Redesigning a minibinder against UPF0102 protein CZ674_05215

The target is UPF0102 protein CZ674_05215, from Actinomycetota.

Target sequence: MKDRAQTGRIGEDLAAEHLERQGYQIIDRNWRCSLGELDIVAFAGGLTVAVEVKTRRSARFGPPLEAITEEKLARLRLLAVEWMRAHDRRGRIRLDAIGIELKPEGRARIQHVEAMS

Starting binder sequence: MERELEEARRDFESELDDLLLYLRILLNKTNPEYVVAEESGPGKTVVFAEPITPEEFERAFRELMRRIEELVEEYERRVREIRRRARR

This is the structural model for those sequences.
Amino acid sequence: MKDRAQTGRIGEDLAAEHLERQGYQIIDRNWRCSLGELDIVAFAGGLTVAVEVKTRRSARFGPPLEAITEEKLARLRLLAVEWMRAHDRRGRIRLDAIGIELKPEGRARIQHVEAMS
Amino acid sequence: MERELEEARRDFESELDDLLLYLRILLNKTNPEYVVAEESGPGKTVVFAEPITPEEFERAFRELMRRIEELVEEYERRVREIRRRARR
């Protein structure tokens, strides 16, 4: 079960770097609770933003961010609410997705979608 | 045993290849002329190869070396376990 451990780590680092360059403040990473885990939690423009990161090697068919199922999206919302509760925060929660393709020539294509759905 | 050892080596090599690709990405990011940006419409941003400062590169490289050491240690443990289970 370790076949994508390094790819995932690389993708999260690139996503965090991207978010910081876009002016986001990274608040938390790889936060876990009994309901699951959140990849990145950031603050941007008065909003708490939970960011799901998907990473894959080399370009293939289709876009890097495939549709997140309604079930997965609902779970991410519950996790984001739990994060807010655990940190005594209130306010709006936004869900973002970052898709990362690691190209064989040593390039990374980063696709950031704000406010999924 | 021999199949298990072969599988362990392949897994190690595959993960190491990922880390080497990351090194190439980091090296390319030190070249500001290698940066390409692409925009995709409202609420969606697409970028390639964002630049990196020398300080950022040093930190990323150090972490990369740590991950390689970690990977080697895991591989060695796995090989020892496979051989231990195969003793007769």

All structures and binding outcomes here come from computation, and none has been measured.

Problem: Alanine goes in place of the binder's Pro51, a loop residue whose backbone hydrogen-bonds to target Arg21. Judge this variant: does predicted binding drop?

Solution: No, it holds about steady, and the starting design remains the running best. Alanine makes the same hydrogen bond, which suggests that this backbone contact has no need of the proline ring.

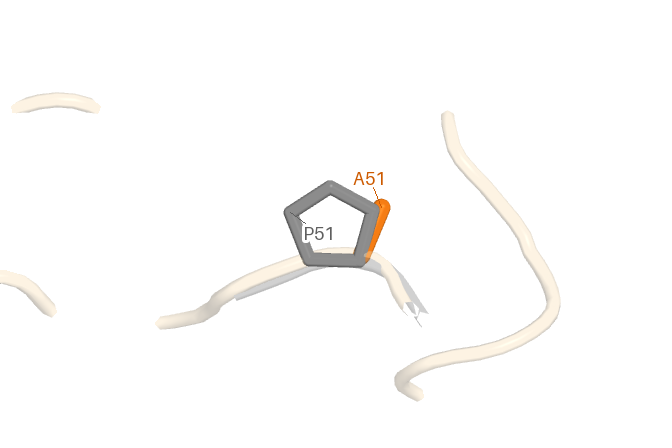
Alanine in place of binder Pro51, with the old side chain gray and the new one orange; target residues, blue in close-ups, are too distant to appear here. In every panel, a dashed line is a polar contact in that particular model; the text goes by what most predictions agree on, which may be fewer bonds.

Problem: Tyr22, in the binder's first helix, rests against target Ile10 and Leu14. Tell me whether methionine in its place affects binding.

Solution: It seems to: predicted binding weakens sharply, and tyrosine stays. The variant cannot be placed reliably on the target. A flexible methionine probably covers this hydrophobic patch less well than the broad, rigid tyrosine.

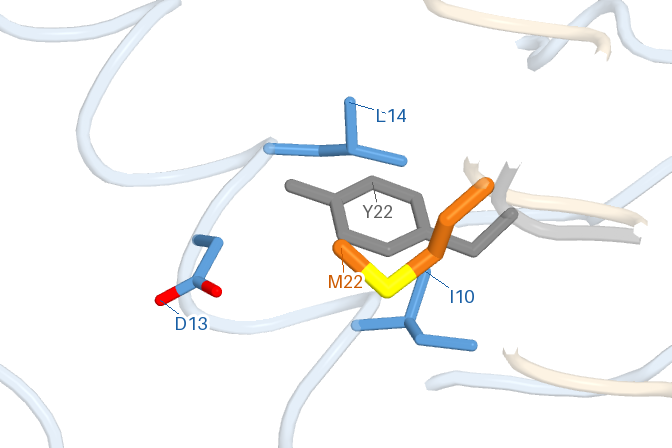
Methionine in place of binder Tyr22, with target Ile10, Asp13 and Leu14.

Problem: The binder takes asparagine in place of Asp18, alanine in place of Phe48 and glutamine in place of Glu70. Asp18, in the first helix, hydrogen-bonds to target Thr7 and forms a salt bridge with Arg57. Phe48, in the second strand, lies against target Arg107 and Arg109, while Glu70, in the second helix, grazes target Arg9. Do these mutations undermine the running best?

Solution: Yes, they weaken predicted binding and are dropped. No dependable bound arrangement emerges. Losing the salt bridge or the aromatic surface could be responsible, but the effects cannot be separated here.

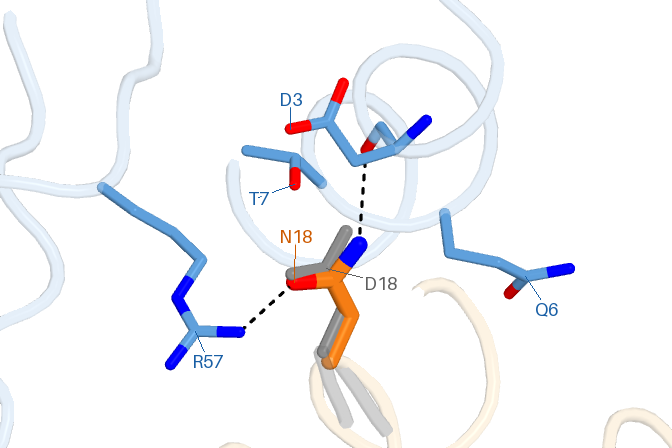
Asparagine in place of binder Asp18, with target Gln6, Thr7 and Arg57.

Problem: Binder Asp11 sits in the first helix and makes no lasting contact with the target. Judge the variant with phenylalanine in its place: does predicted binding drop?

Solution: No, it stays about level, and the running best is unchanged. Phenylalanine finds no steady partner either, so the position probably lies outside the working interface.

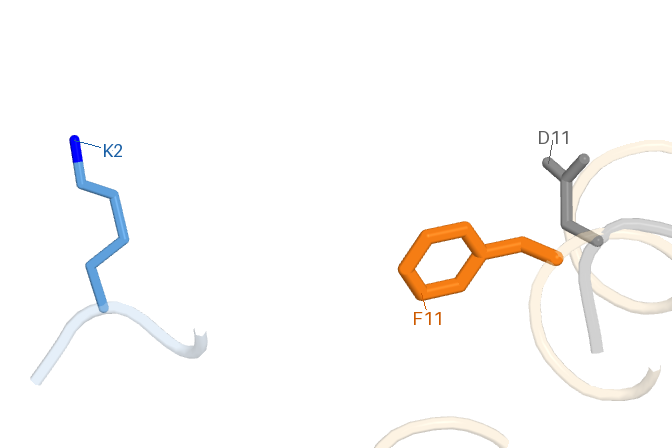
Phenylalanine in place of binder Asp11, with target Lys2.

Problem: Lys44, in the binder's second strand, leans on target Gln111. Tell me whether leucine in its place affects binding.

Solution: It seems to: modelled binding weakens, so lysine stays. The complex is too uncertain for contacts to explain the loss. Leucine may be a poor match for the shape of this site.

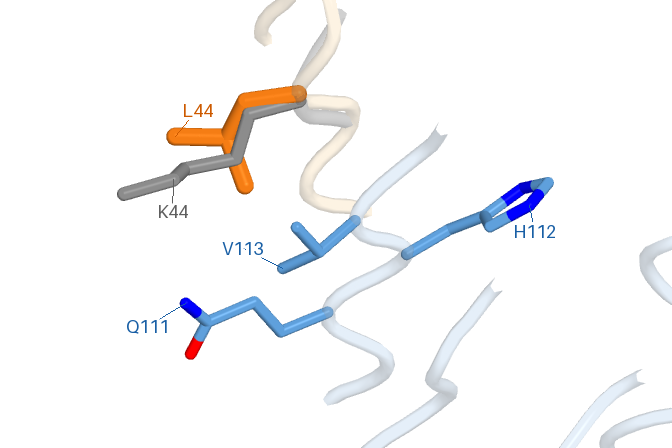
Leucine in place of binder Lys44, with target Gln111, His112 and Val113.

Problem: The binder takes arginine in place of Glu15, aspartate in place of Glu38 and alanine in place of Lys44. Glu15, in the first helix, touches target Gln6; the loop residue Glu38 skims target Arg109; and Lys44 meets target Gln111. Does this undermine what the running best does well?

Solution: Yes, predicted binding suffers badly, and none of the three is kept. The variant has no trustworthy position on the target. The charge reversal at 15 and the shortened strand side chain at 44 are both plausible causes.

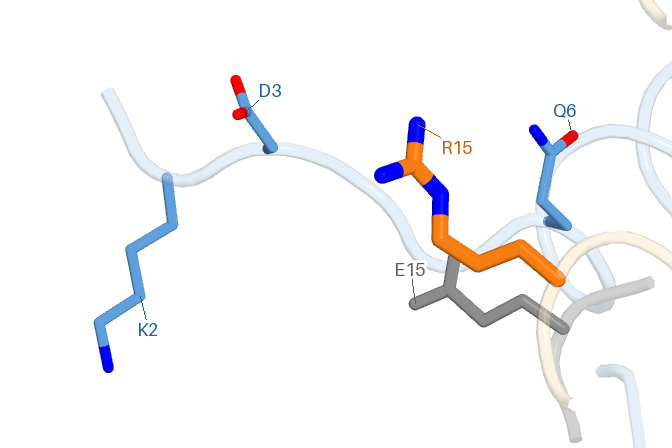
Arginine in place of binder Glu15, with target Lys2, Asp3 and Gln6.

Problem: The binder takes arginine in place of Leu21, leucine in place of Arg24 and tyrosine in place of Val46. In the first helix, Leu21 nestles against target Arg57, Leu102 and Pro104, and Arg24 brushes the target's Pro104 to Gly106 turn. Val46, on the strand, contacts target Arg109 and Gln111. Judge this variant: does predicted binding drop?

Solution: Yes, it drops steeply, and the variant is discarded. No reliable complex is modelled. Arginine at 21 would put a positive charge beside target Arg57 and hydrophobic side chains, a likely penalty, though the other mutations may contribute.

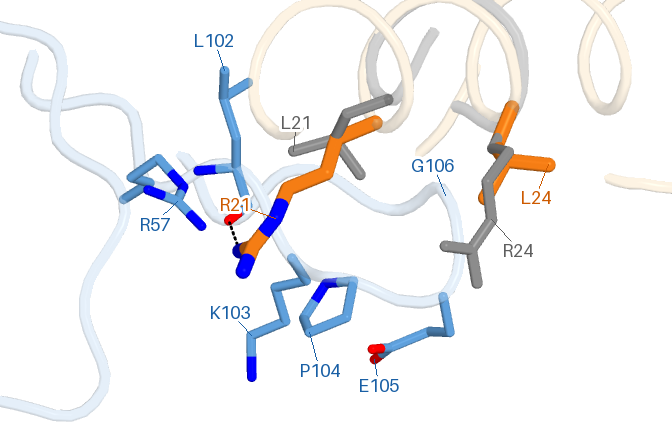
Arginine and leucine in place of binder Leu21 and Arg24, with target Arg57 and Leu102 through Gly106.

Problem: Arg67, in the binder's second helix, forms a salt bridge with target Asp13 but also lies against the positively charged target Arg9. Tell me whether tyrosine in its place affects binding.

Solution: It seems to: predicted binding improves, and this variant becomes the running best. Tyr67 rests on target Arg9 and hydrogen-bonds to Asp13, so it likely helps by keeping both partners while removing the repulsion. Elsewhere, binder Glu15 gains a hydrogen bond to target Gln6 and binder Leu19 reaches target Ile10, although binder Ala49 loses its backbone bond to target Ala108.

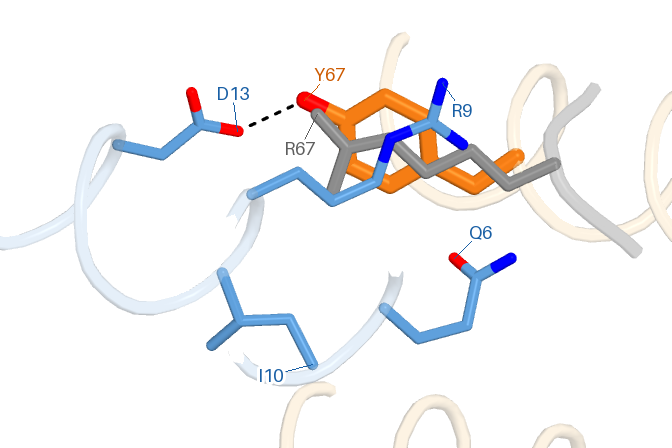
Tyrosine in place of binder Arg67, with target Arg9, Ile10 and Asp13.

Problem: The binder's first helix takes glutamate in place of Asp18, alanine in place of Leu19 and threonine in place of Tyr22. Asp18 now pairs with target Arg4 and Arg57 and hydrogen-bonds to Thr7. Leu19 touches target Gln6 and Ile10, and Tyr22 covers target Ile10 and Leu14. Do these mutations undermine the running best?

Solution: Yes, computed binding is far weaker, and they are rejected. The binder's placement becomes uncertain. Shrinking two side chains around target Ile10 probably strips away hydrophobic packing, though no single mutation can be blamed.

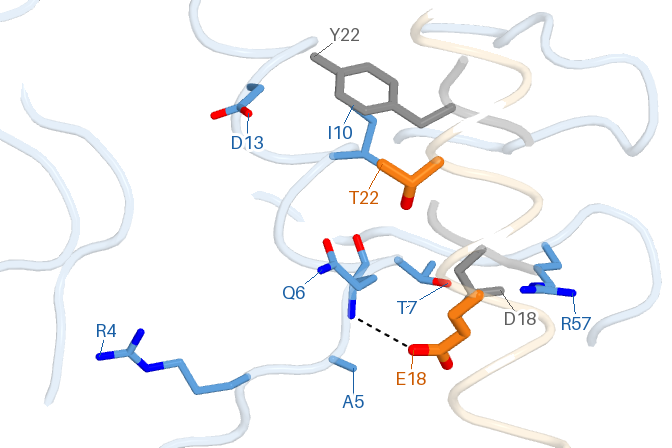
Glutamate and threonine in place of binder Asp18 and Tyr22, with target Arg4, Thr7, Ile10 and Arg57.

Problem: The binder takes proline in place of Val35, valine in place of Lys44 and tryptophan in place of Phe48. Val35, in a loop, has no steady target partner. On the strand, Lys44 meets target Gln111, and Phe48 meets target Arg107 and Arg109. Judge this variant: does predicted binding drop?

Solution: No, it climbs, and all three mutations join the running best. Trp48 spreads across target Lys103, Arg107, Ala108 and Arg109, Val44 contacts target Val113, and Pro35 grazes target Arg107. Binder Ala49 regains its backbone bond, while the recent gains at Glu15 and Leu19 disappear, as does a hydrogen bond from binder Glu50 to target His18. The larger ring may suit the long cationic side chains, and valine favors strands more than the leucine tried earlier, but the credit belongs to the set.

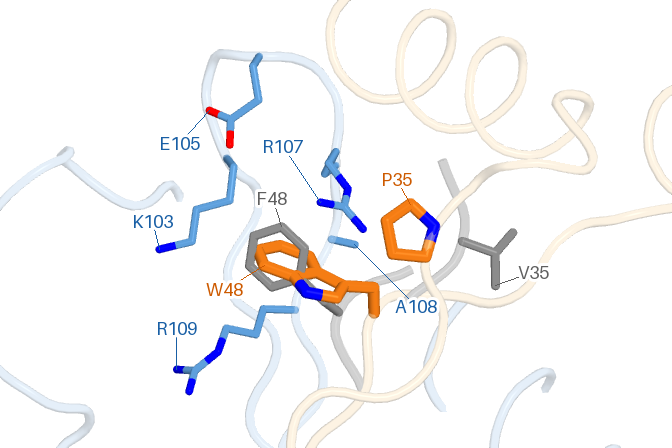
Tryptophan and proline in place of binder Phe48 and Val35, with target Lys103, Arg107, Ala108 and Arg109.

Problem: The binder takes methionine in place of Ile25, tyrosine in place of Glu70 and alanine in place of Leu71. Ile25, in the first helix, fits against target Leu102, Gly106, Arg107 and Ala108. In the second helix, Glu70 now forms a salt bridge with target Arg9, and Leu71 just reaches target Gln6. Tell me whether this affects binding.

Solution: It seems to: predicted binding weakens greatly, and the running best stands. With no credible complex to inspect, a poorer fit at 25 and the lost charge pair at 70 are only possible explanations.

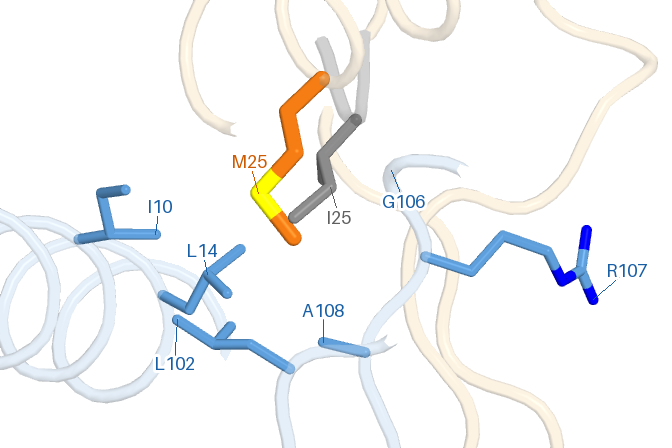
Methionine in place of binder Ile25, with target Leu102, Gly106, Arg107 and Ala108.

Problem: The binder's first helix takes lysine in place of Leu21, glutamine in place of Arg24 and valine in place of Ile25. Leu21 contacts target Arg57 and Pro104. Arg24 hydrogen-bonds to the target's Pro104 backbone and touches Gly106, while Ile25 sits against target Leu102 and Gly106 through Ala108. Does this undermine the running best?

Solution: Yes, expected binding falls, and the mutations are left behind. Lys21 and Gln24 make only glancing contacts, and Val25 no longer reaches target Leu102. A looser hold on this target turn apparently outweighs new packing on target Ile10 and Ile110 elsewhere.

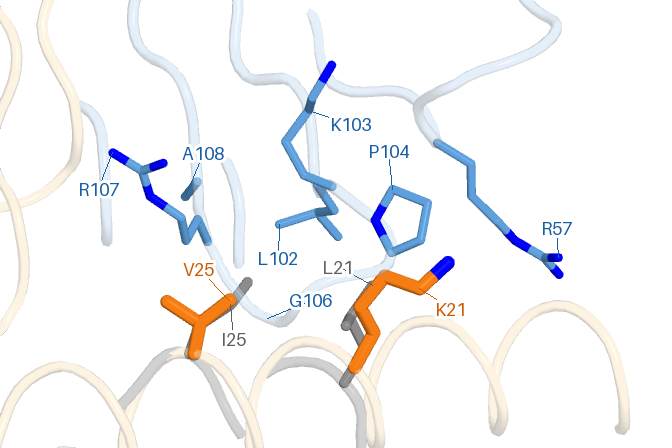
Valine and lysine in place of binder Ile25 and Leu21, with target Arg57, Leu102, Pro104 and Ala108.

Problem: The binder takes leucine in place of Tyr34, glycine in place of Ala37 and glycine in place of Val47. Of the two loop residues, Tyr34 leans on target Arg107 and Ala37 has no lasting contact. Val47, on the strand, shares a backbone hydrogen bond with target Ile110. Judge this variant: does predicted binding drop?

Solution: No, it climbs, making this the running best. Leu34 still meets target Arg107, Gly37 skims target Arg109, and Gly47 keeps the backbone bond. Binder Ala49 now settles against target Ile110, perhaps because removing the valine side chain makes room, although no mutation is tested alone.

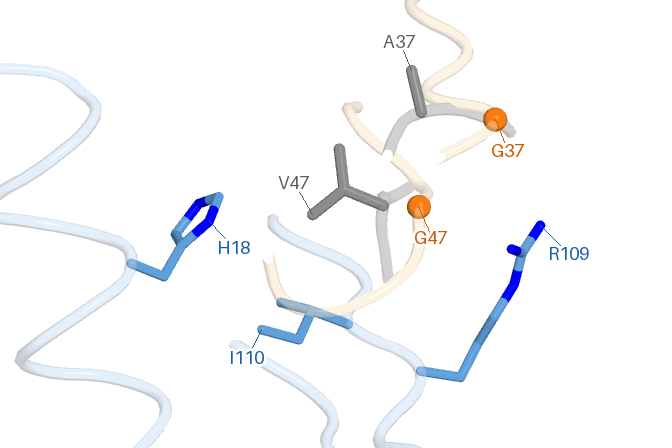
Glycines in place of binder Val47 and Ala37, with target His18, Arg109 and Ile110.

Problem: Asp18, in the binder's first helix, touches target Thr7 and pairs with Arg57. Tell me whether alanine in its place affects binding.

Solution: It doesn't appear to: predicted binding is about the same, and the running best keeps aspartate. Ala18 makes only faint contacts, and binder Asp17 also loses its salt bridge to target Arg57, while binder Glu15 gains a hydrogen bond to the target's Gln6 backbone. These charge pairs may add little, or the new bond may compensate.

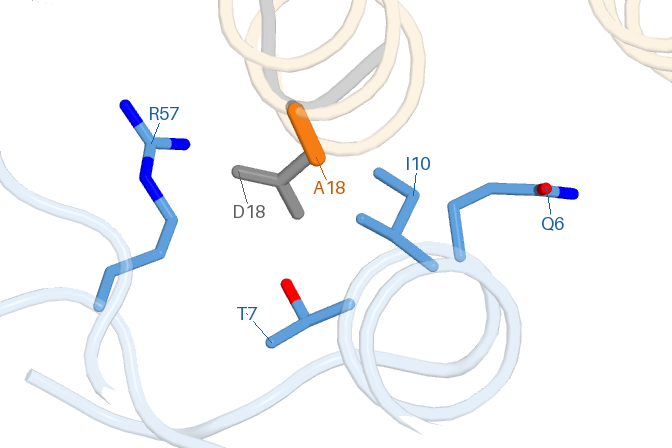
Alanine in place of binder Asp18, with target Gln6, Thr7, Ile10 and Arg57.

Problem: The binder takes phenylalanine in place of both Leu19 and Tyr22, and valine in place of Leu34. In the first helix, Leu19 touches target Gln6 and Tyr22 covers target Ile10 and Leu14. The loop residue Leu34 meets target Arg107. Does this undermine the running best?

Solution: Yes, predicted binding is much weaker, and the variant is set aside. No convincing bound structure results. The tyrosine hydroxyl may matter, or a ring at 19 may crowd the interface, but the contacts cannot settle it.

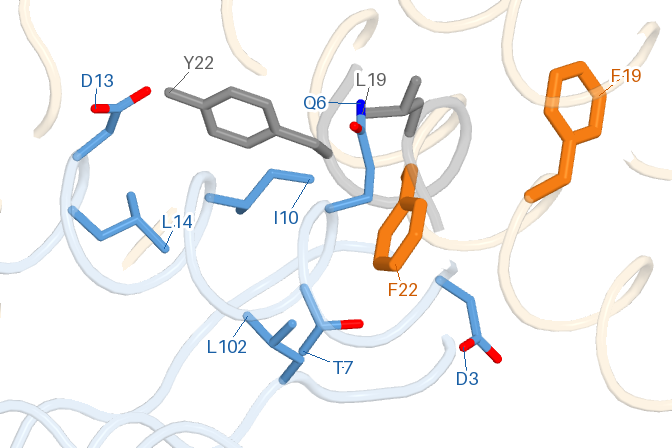
Phenylalanines in place of binder Tyr22 and Leu19, with target Gln6, Ile10, Asp13 and Leu14.

Problem: Glu15, in the binder's first helix, lies against target Gln6 and hydrogen-bonds to it. Judge the variant with asparagine in its place: does predicted binding drop?

Solution: No, it holds roughly steady, and glutamate stays. Asn15 still touches target Gln6 and now hydrogen-bonds to the side chain and backbone of target Asp3. One set of polar contacts seems to substitute for another.

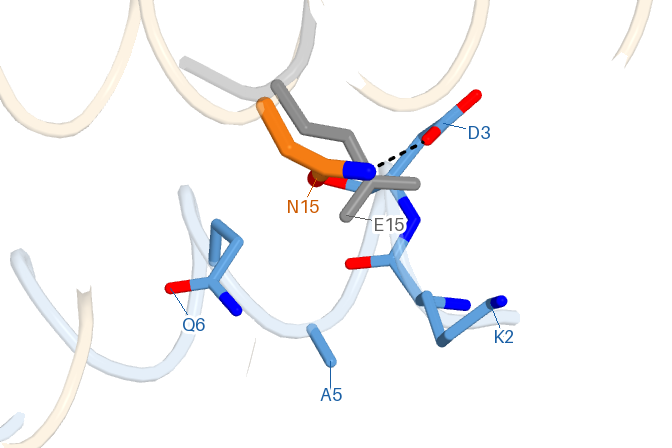
Asparagine in place of binder Glu15, with target Asp3 and Gln6.

Problem: The binder takes serine in place of Leu19, glutamine in place of Pro35 and leucine in place of Glu38. The helical Leu19 rests on target Gln6. Among the loop residues, Pro35 hydrogen-bonds through its backbone to target Arg107, and Glu38 brushes target Gln22. Tell me whether this affects binding.

Solution: It seems to: modelled binding weakens severely, so nothing is carried forward. Ser19 hydrogen-bonds to target Gln6, but Gln35 and Leu38 scarcely reach the target. Binder Leu34 and Ala49 lose their packing, and binder Tyr67 loses its bond to target Asp13. The new polar contact probably cannot repay such widespread loosening.

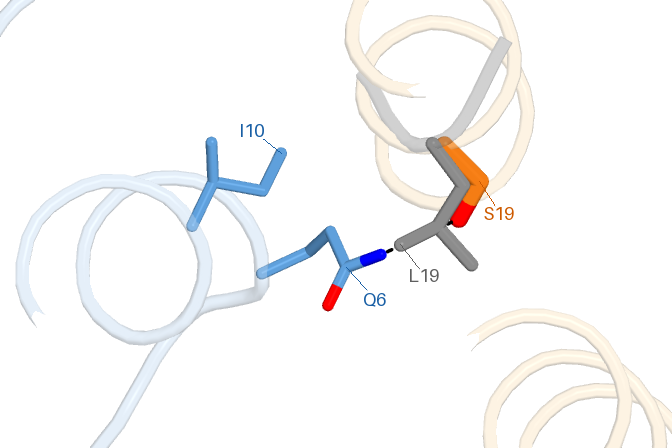
Serine in place of binder Leu19, with target Gln6 and Ile10.

Problem: The binder takes methionine in place of Leu19, aspartate in place of Glu50 and alanine in place of Ile52. Leu19 contacts target Gln6. In the loop after the strand, Glu50 lies against target Arg21, and Ile52 grazes target Glu17 and Arg21. Does this undermine the running best?

Solution: Yes, predicted binding declines, and the variant is not kept. Met19 touches target Gln6 and Ile10, Asp50 still meets target Arg21, and Ala52 skims it. Binder Ala49, however, loses its packing on target Ile110, possibly because the shorter side chains alter the neighboring loop.

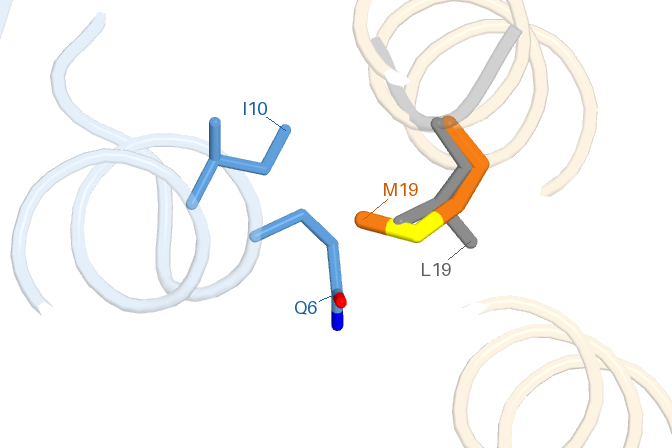
Methionine in place of binder Leu19, with target Gln6 and Ile10.

The best design overall carries Leu34, Pro35, Gly37, Val44, Gly47, Trp48 and Tyr67. It is predicted to bind far better than the starting design, through a confidently modelled interface.

Final binder sequence: MERELEEARRDFESELDDLLLYLRILLNKTNPELPVGEESGPGVTVGWAEPITPEEFERAFRELMRYIEELVEEYERRVREIRRRARR

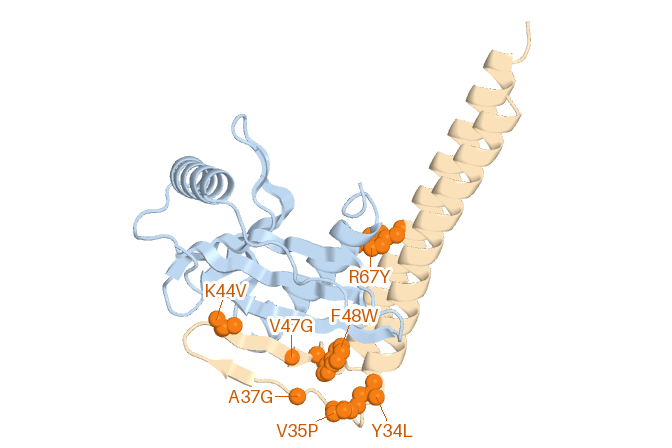
The whole final complex, with the target pale blue, the binder pale orange and the side chains that differ from the start as orange spheres.

Against this target, the predictions favor a binder whose residues 43 to 49 pair backbone to backbone with target Ala108, Ile110, His112 and Glu114. The preferred combinations put valine at 44, glycine at 47 and tryptophan at 48, where a broad ring lies among the target's lysine and arginine side chains. On the binder's first helix, they favor Tyr22 over target Ile10 and Leu14, supported by aliphatic side chains at 19, 21 and 25. At 67, they favor a neutral, hydrogen-bonding tyrosine that engages both target Arg9 and Asp13.

Binder positions 11, 15, 18 and 51 each tolerate the single mutation tried. The predictions argue against replacing Tyr22, against leucine at 44 and against a positive charge at 67. They also disfavor charging, shrinking or reshaping the side chains at 19, 21 and 25, though that evidence comes only from mutations made in groups.